# Side-chain substitutions in a minibinder against a c-type cytochrome

An exposed phenylalanine stood on a helix of the target, a c-type cytochrome from Phnomibacter ginsenosidimutans, beside loops of mixed polar and nonpolar character. A 92-residue minibinder met this surface with its first and third helices. All structures and binding effects described here were computed, and none was measured.

Target sequence: MAGAKTANDAGKQLFFNRCASCHMVNKDLTGPALKGVESRWPDQQKLYGFIRNSDSVIQRDAYARQLWLDYNQTAMLPHPDLTDEQIRSILDYIQSVSE

Starting binder: ERPPTEREKRRQRRALLEAILRRAERFGAVYASAASAEEAEREFRALMREIIGEAGGDRRLRAFLRRELDRLLELWLEQIREIVEWERRRRQ

Each round altered the reference, the best binder up to that point.

## Round 1: Gly28 to Pro, Tyr31 to His

In binder helix 1, Gly28 grazed target Phe16 and Asn17, while Tyr31 lay against target Phe16 and Ala20 and hydrogen-bonded to the latter's backbone. Predicted affinity fell sharply, and no reliable pose emerged. Proline may have distorted the helix, and histidine may have lacked tyrosine's reach.

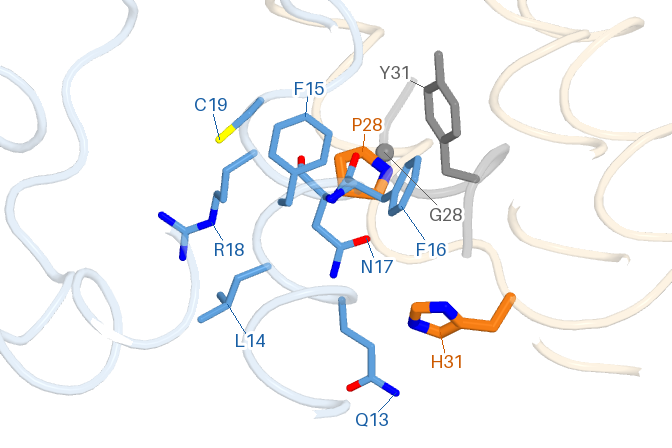
Gly28 to Pro and Tyr31 to His, overlaid on the earlier pose near target Phe16 and Asn17, with old side chains gray, new ones orange and target residues blue. Each close-up shows one of several predicted models, with close polar atoms joined by dashes; the text goes by what most predictions agree on, which may be fewer bonds.

## Round 2: Ile83 to Tyr

Ile83, in binder helix 3, rested on target Lys12 and Phe16. Predicted affinity rose, making this the reference. Tyrosine kept both partners, perhaps covering them better with its ring, and binder Trp86 and Glu87 gained contact with target Gln13, the latter through a hydrogen bond.

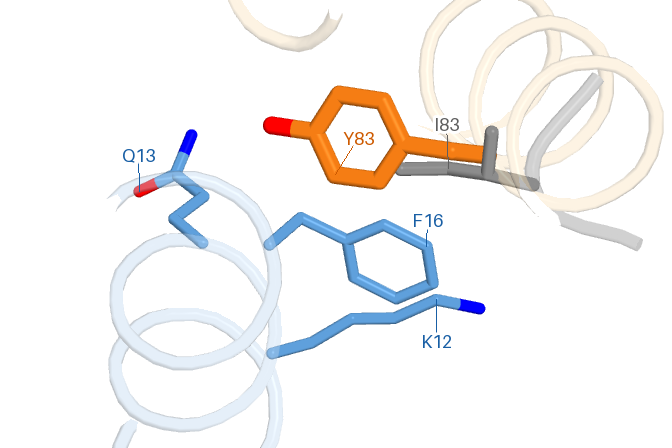
Ile83 to Tyr beside target Lys12, Gln13 and Phe16.

## Round 3: Leu17 to Lys, Leu75 to Ile

Binder Leu17 (helix 1) touched target Thr74, and Leu75 (helix 3) touched target Met24 and Leu29. Predicted affinity fell steeply. Both positions kept their partners, and lysine added a hydrogen bond to Thr74, so the contacts left the drop unexplained.

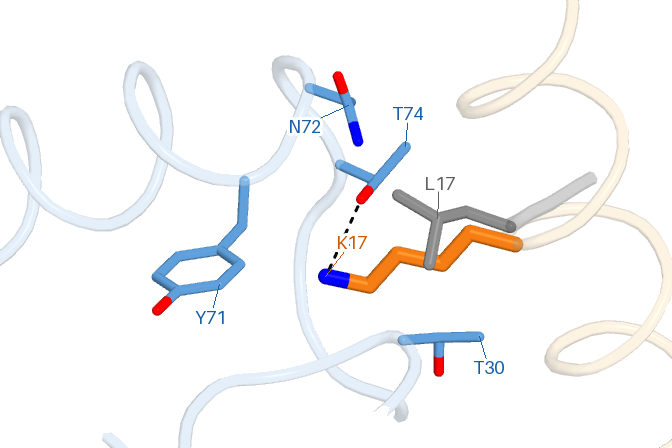
Leu17 to Lys near target Thr30, Asn72 and Thr74.

## Round 4: Tyr83 to Trp

Binder Tyr83 sat against target Lys12 and Phe16. With tryptophan, predicted affinity fell. The larger ring also reached target Gln13, which lost its hydrogen bond with binder Glu87, suggesting crowding.

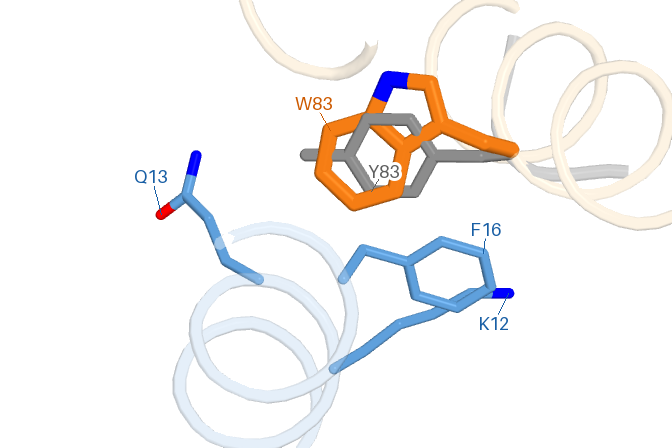
Tyr83 to Trp beside target Lys12, Gln13 and Phe16.

## Round 5: Leu17 to Gln, Ile20 to Val

In binder helix 1, Leu17 met target Thr74, while Ile20 skimmed target Ser21, Cys22 and Thr30. Predicted affinity rose, and both substitutions were kept.

Gln17 hydrogen-bonded to target Asn72, Thr74 and the Thr30 backbone. Val20 settled on Ser21, and binder Leu21 on target Cys22 and Thr74. A neutral amide, able to donate and accept hydrogen bonds, plausibly suited these polar loops, though the smaller valine may also have helped.

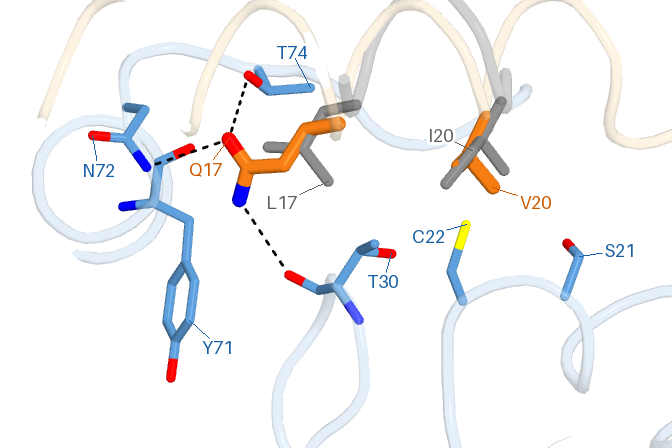
Leu17 to Gln and Ile20 to Val near target Ser21, Thr30, Asn72 and Thr74.

## Round 6: Arg13 to Glu, Arg14 to Tyr, Tyr83 to Glu, Arg90 to Asn

Binder Arg13 and Arg14 (helix 1) brushed the target's Asn72 loop. In helix 3, Tyr83 contacted target Phe16, and Arg90 target Asp9. Predicted affinity fell heavily, leaving no dependable pose. Placing a carboxylate against Phe16 was one plausible cause among these changes.

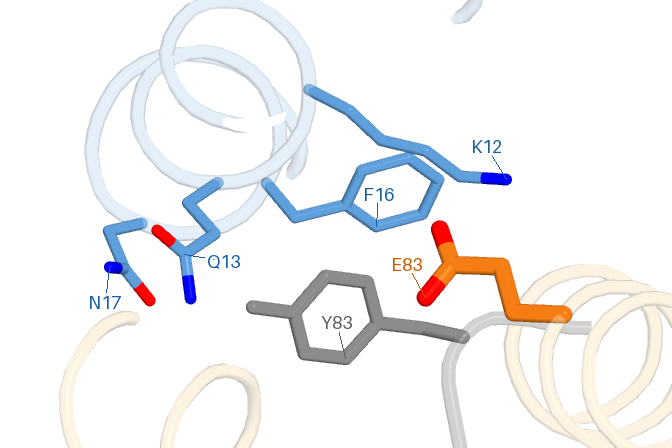
Tyr83 to Glu, overlaid on the earlier pose near target Lys12 and Phe16.

## Round 7: Arg10 to Leu

Binder Arg10, in helix 1, scarcely reached target Asn72. Predicted affinity held about level, and the reference stayed. Leucine leaned on Asn72 and binder Arg13 hydrogen-bonded to it, but binder Gln17 lost its bond to target Thr74, possibly offsetting the gains.

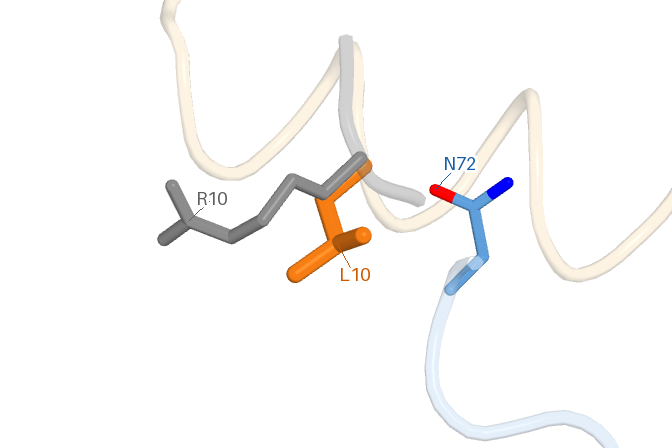
Arg10 to Leu beside target Asn72.

## Round 8: Ala24 to Gly, Ala32 to Arg

In binder helix 1, Ala24 lightly touched target Ser21 and Leu77, as Ala32 did target Asn17. Predicted affinity hardly moved, so neither substitution was adopted. Glycine only grazed Leu77, while arginine lay against Asn17. Glycine's poor helix propensity could have cancelled a small benefit.

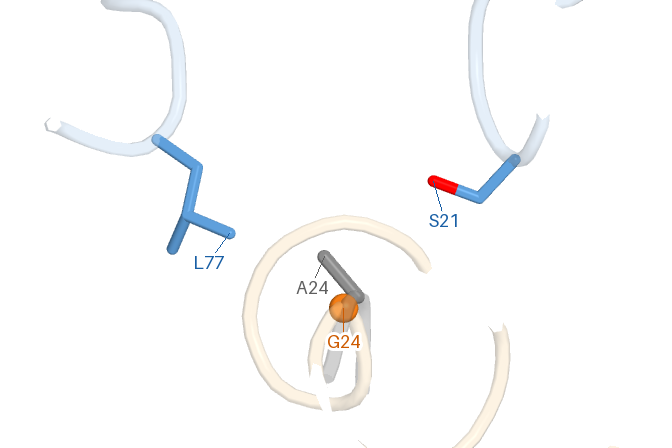
Ala24 to Gly near target Ser21 and Leu77.

## Round 9: Leu72 to Arg, Tyr83 to Ile

Along binder helix 3, Leu72 covered target Leu29, and Tyr83 covered target Phe16. A large fall in predicted affinity followed, and the binder could not be placed confidently. Charging one nonpolar contact while shrinking another probably undermined the helix's seating.

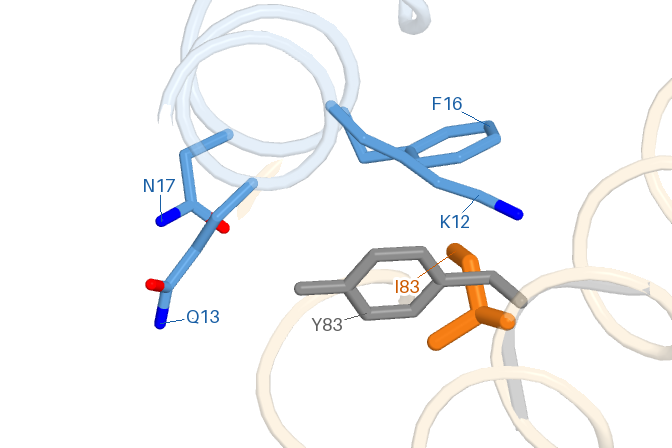
Tyr83 to Ile near target Lys12 and Phe16.

## Round 10: Leu21 to Ile, Ala32 to Arg

Binder Leu21, in helix 1, rested on target Cys22 and Thr74, while Ala32 just reached target Asn17. Predicted affinity rose, and the pair entered the reference. Isoleucine switched to target Leu77, and arginine hydrogen-bonded to Asn17. Since Arg32 had brought no net gain alongside Gly24, the nonpolar pairing with Leu77 may have mattered, although it was not isolated.

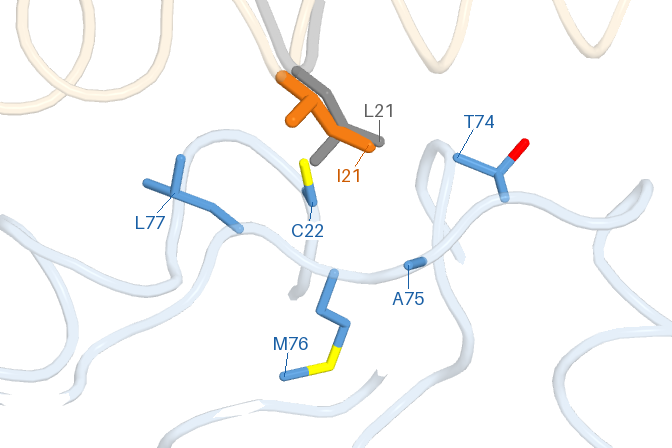
Leu21 to Ile near target Cys22, Thr74 and Leu77.

## Round 11: Leu16 to Phe, Tyr83 to Ile

Binder Leu16 (helix 1) lay on target Thr30, and Tyr83 on target Phe16. Predicted affinity fell far below that of the reference. Ile83 touched target Lys12 and Phe16, but the new phenylalanine only skimmed Thr30. Binder Val20, Leu72 and Glu87 lost contacts with target Ser21, Thr30 and Gln13, respectively, suggesting a poorer fit along both helices.

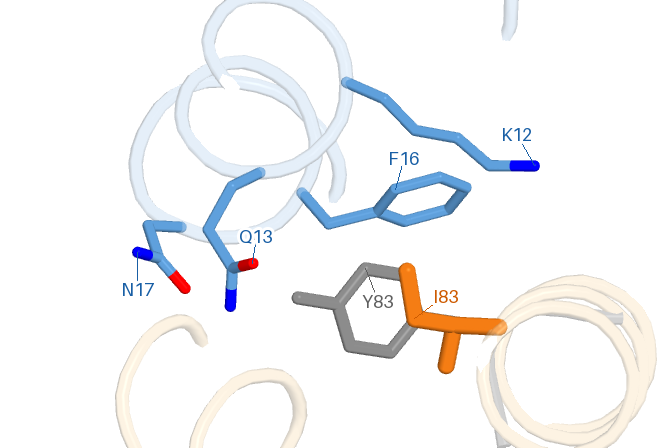
Tyr83 to Ile beside target Lys12, Gln13 and Phe16.

## Round 12: Arg66 to Glu, Ile80 to Ala, Val84 to Ile, Glu87 to Lys

Of these residues in binder helix 3, only Glu87 had a steady contact, a hydrogen bond to target Gln13. Predicted affinity rose, and all four substitutions were carried forward.

None of the new side chains engaged the target consistently. However, binder Tyr31 regained its bond to the target's Ala20 backbone, Trp76 met target Leu29, and Tyr83 met target Lys12, while Arg32 lost its packing against target Asn17. The benefit was presumably indirect and could not be assigned to one substitution.

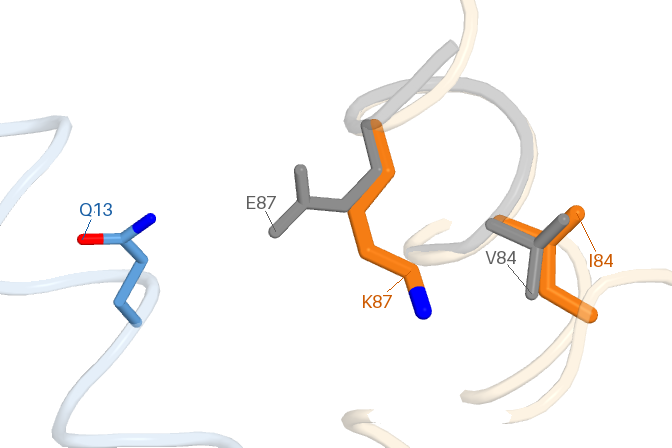
Glu87 to Lys and Val84 to Ile near target Gln13.

## Round 13: Arg32 to Val

Binder Arg32 hydrogen-bonded to target Asn17. Predicted affinity was essentially unchanged, and arginine remained. Valine simply rested against Asn17, implying that the bond contributed little.

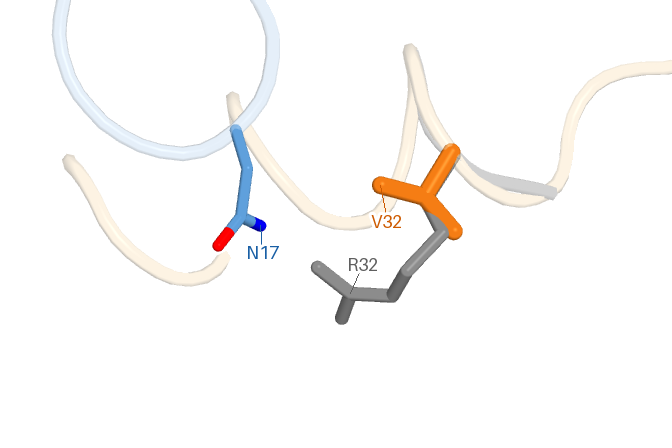
Arg32 to Val beside target Asn17.

## Round 14: Leu75 to Lys, Gln92 to Tyr

Binder Leu75 contacted target Met24 and Leu29, while the binder's terminal Gln92 had no lasting partner. Predicted affinity stayed similar, leaving the reference in place. Tyrosine remained unengaged. Lysine kept both contacts, probably through its hydrocarbon stem, and hydrogen-bonded to the target's Asp28 backbone.

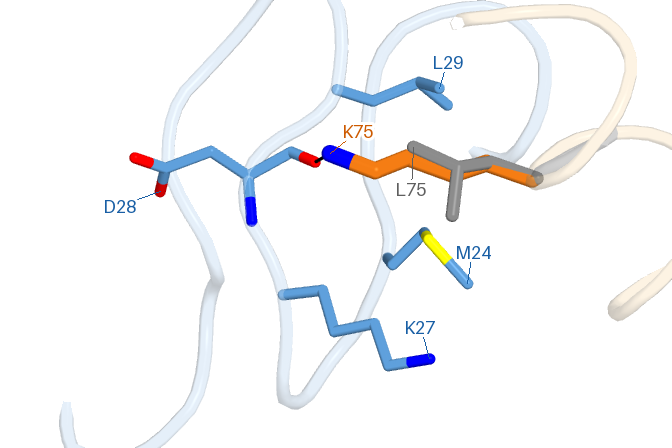
Leu75 to Lys near target Met24, Asp28 and Leu29.

## Round 15: Val20 to Tyr, Glu82 to Val

Binder Val20 sat on target Ser21, and Glu82 (helix 3) formed a salt bridge with target Lys12. Predicted affinity fell sharply.

Tyrosine bonded to the Ser21 backbone and reached target Cys22 and Thr30, but the salt bridge vanished. Despite added packing elsewhere, binder Gln17 and Arg32 lost hydrogen bonds to target Asn72 and Asn17, and binder Phe27 left Ser21. Tyrosine's bulk, the missing charge or both could have been responsible.

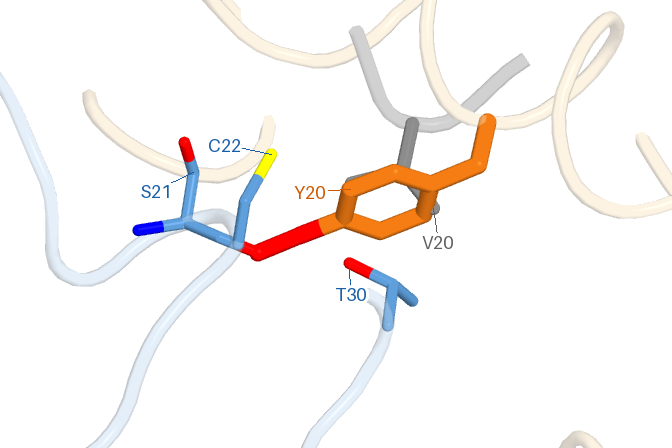
Val20 to Tyr beside target Ser21, Cys22 and Thr30.

## Round 16: Arg10 to Leu, Glu78 to Asp

Binder Arg10 grazed target Asn72, while Glu78 (helix 3) touched target Met24 and formed a salt bridge with target Lys27. Predicted affinity showed no real change, and the reference stood. The shorter aspartate lost both contacts, and binder Gln17 lost its bond to target Thr74. Binder Leu10, Arg13 and Arg14 engaged Asn72, perhaps compensating.

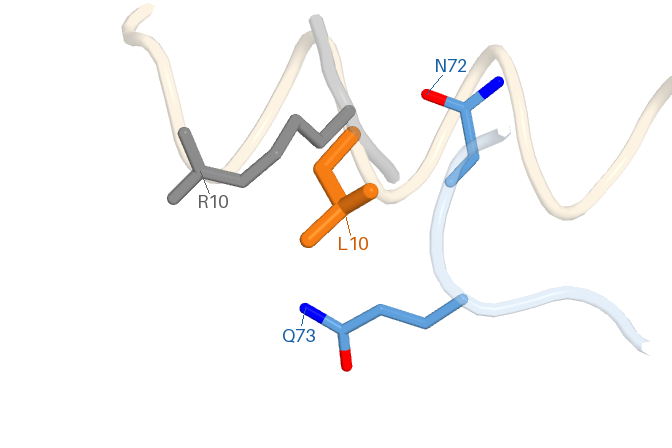
Arg10 to Leu near target Asn72 and Gln73.

## The final design

The best design came from round 12, with predicted affinity far above the start. It carried Leu17 to Gln, Ile20 to Val, Leu21 to Ile, Ala32 to Arg, Arg66 to Glu, Ile80 to Ala, Ile83 to Tyr, Val84 to Ile and Glu87 to Lys.

Final binder: ERPPTEREKRRQRRALQEAVIRRAERFGAVYRSAASAEEAEREFRALMREIIGEAGGDRRLRAFLERELDRLLELWLEQAREYIEWKRRRRQ

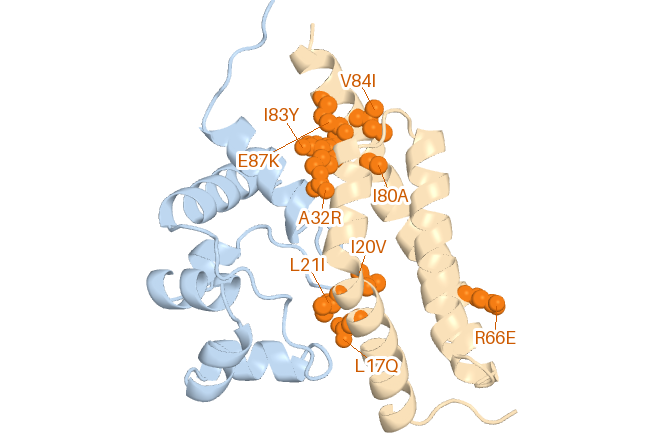
The final complex, with the target pale blue, the binder pale orange and substituted side chains as orange spheres.

## What the predictions favored

The predictions favored surrounding target Phe16 with binder Tyr31, Gln79 and Tyr83, with tyrosine preferred to isoleucine or tryptophan at 83. Nonpolar binder Leu72, Leu75 and Trp76 covered target Leu29, while Tyr31, Trp76 and Gln79 hydrogen-bonded to the target's loop backbone. Binder Trp86 lay along the target helix, and Glu78, Glu82 and Arg90 complemented the charges of target Lys27, Lys12 and Asp9.

On binder helix 1, the favored combination was a neutral amide at 17, a compact side chain at 20 and isoleucine at 21. Binder positions 10, 32 and 75 allowed some variety. Changes to avoid, though seen only in combinations, included proline within helix 1, aromatic bulk at 16 or 20, charge at 17, 72 or 83, and removal of Tyr31 or Glu82.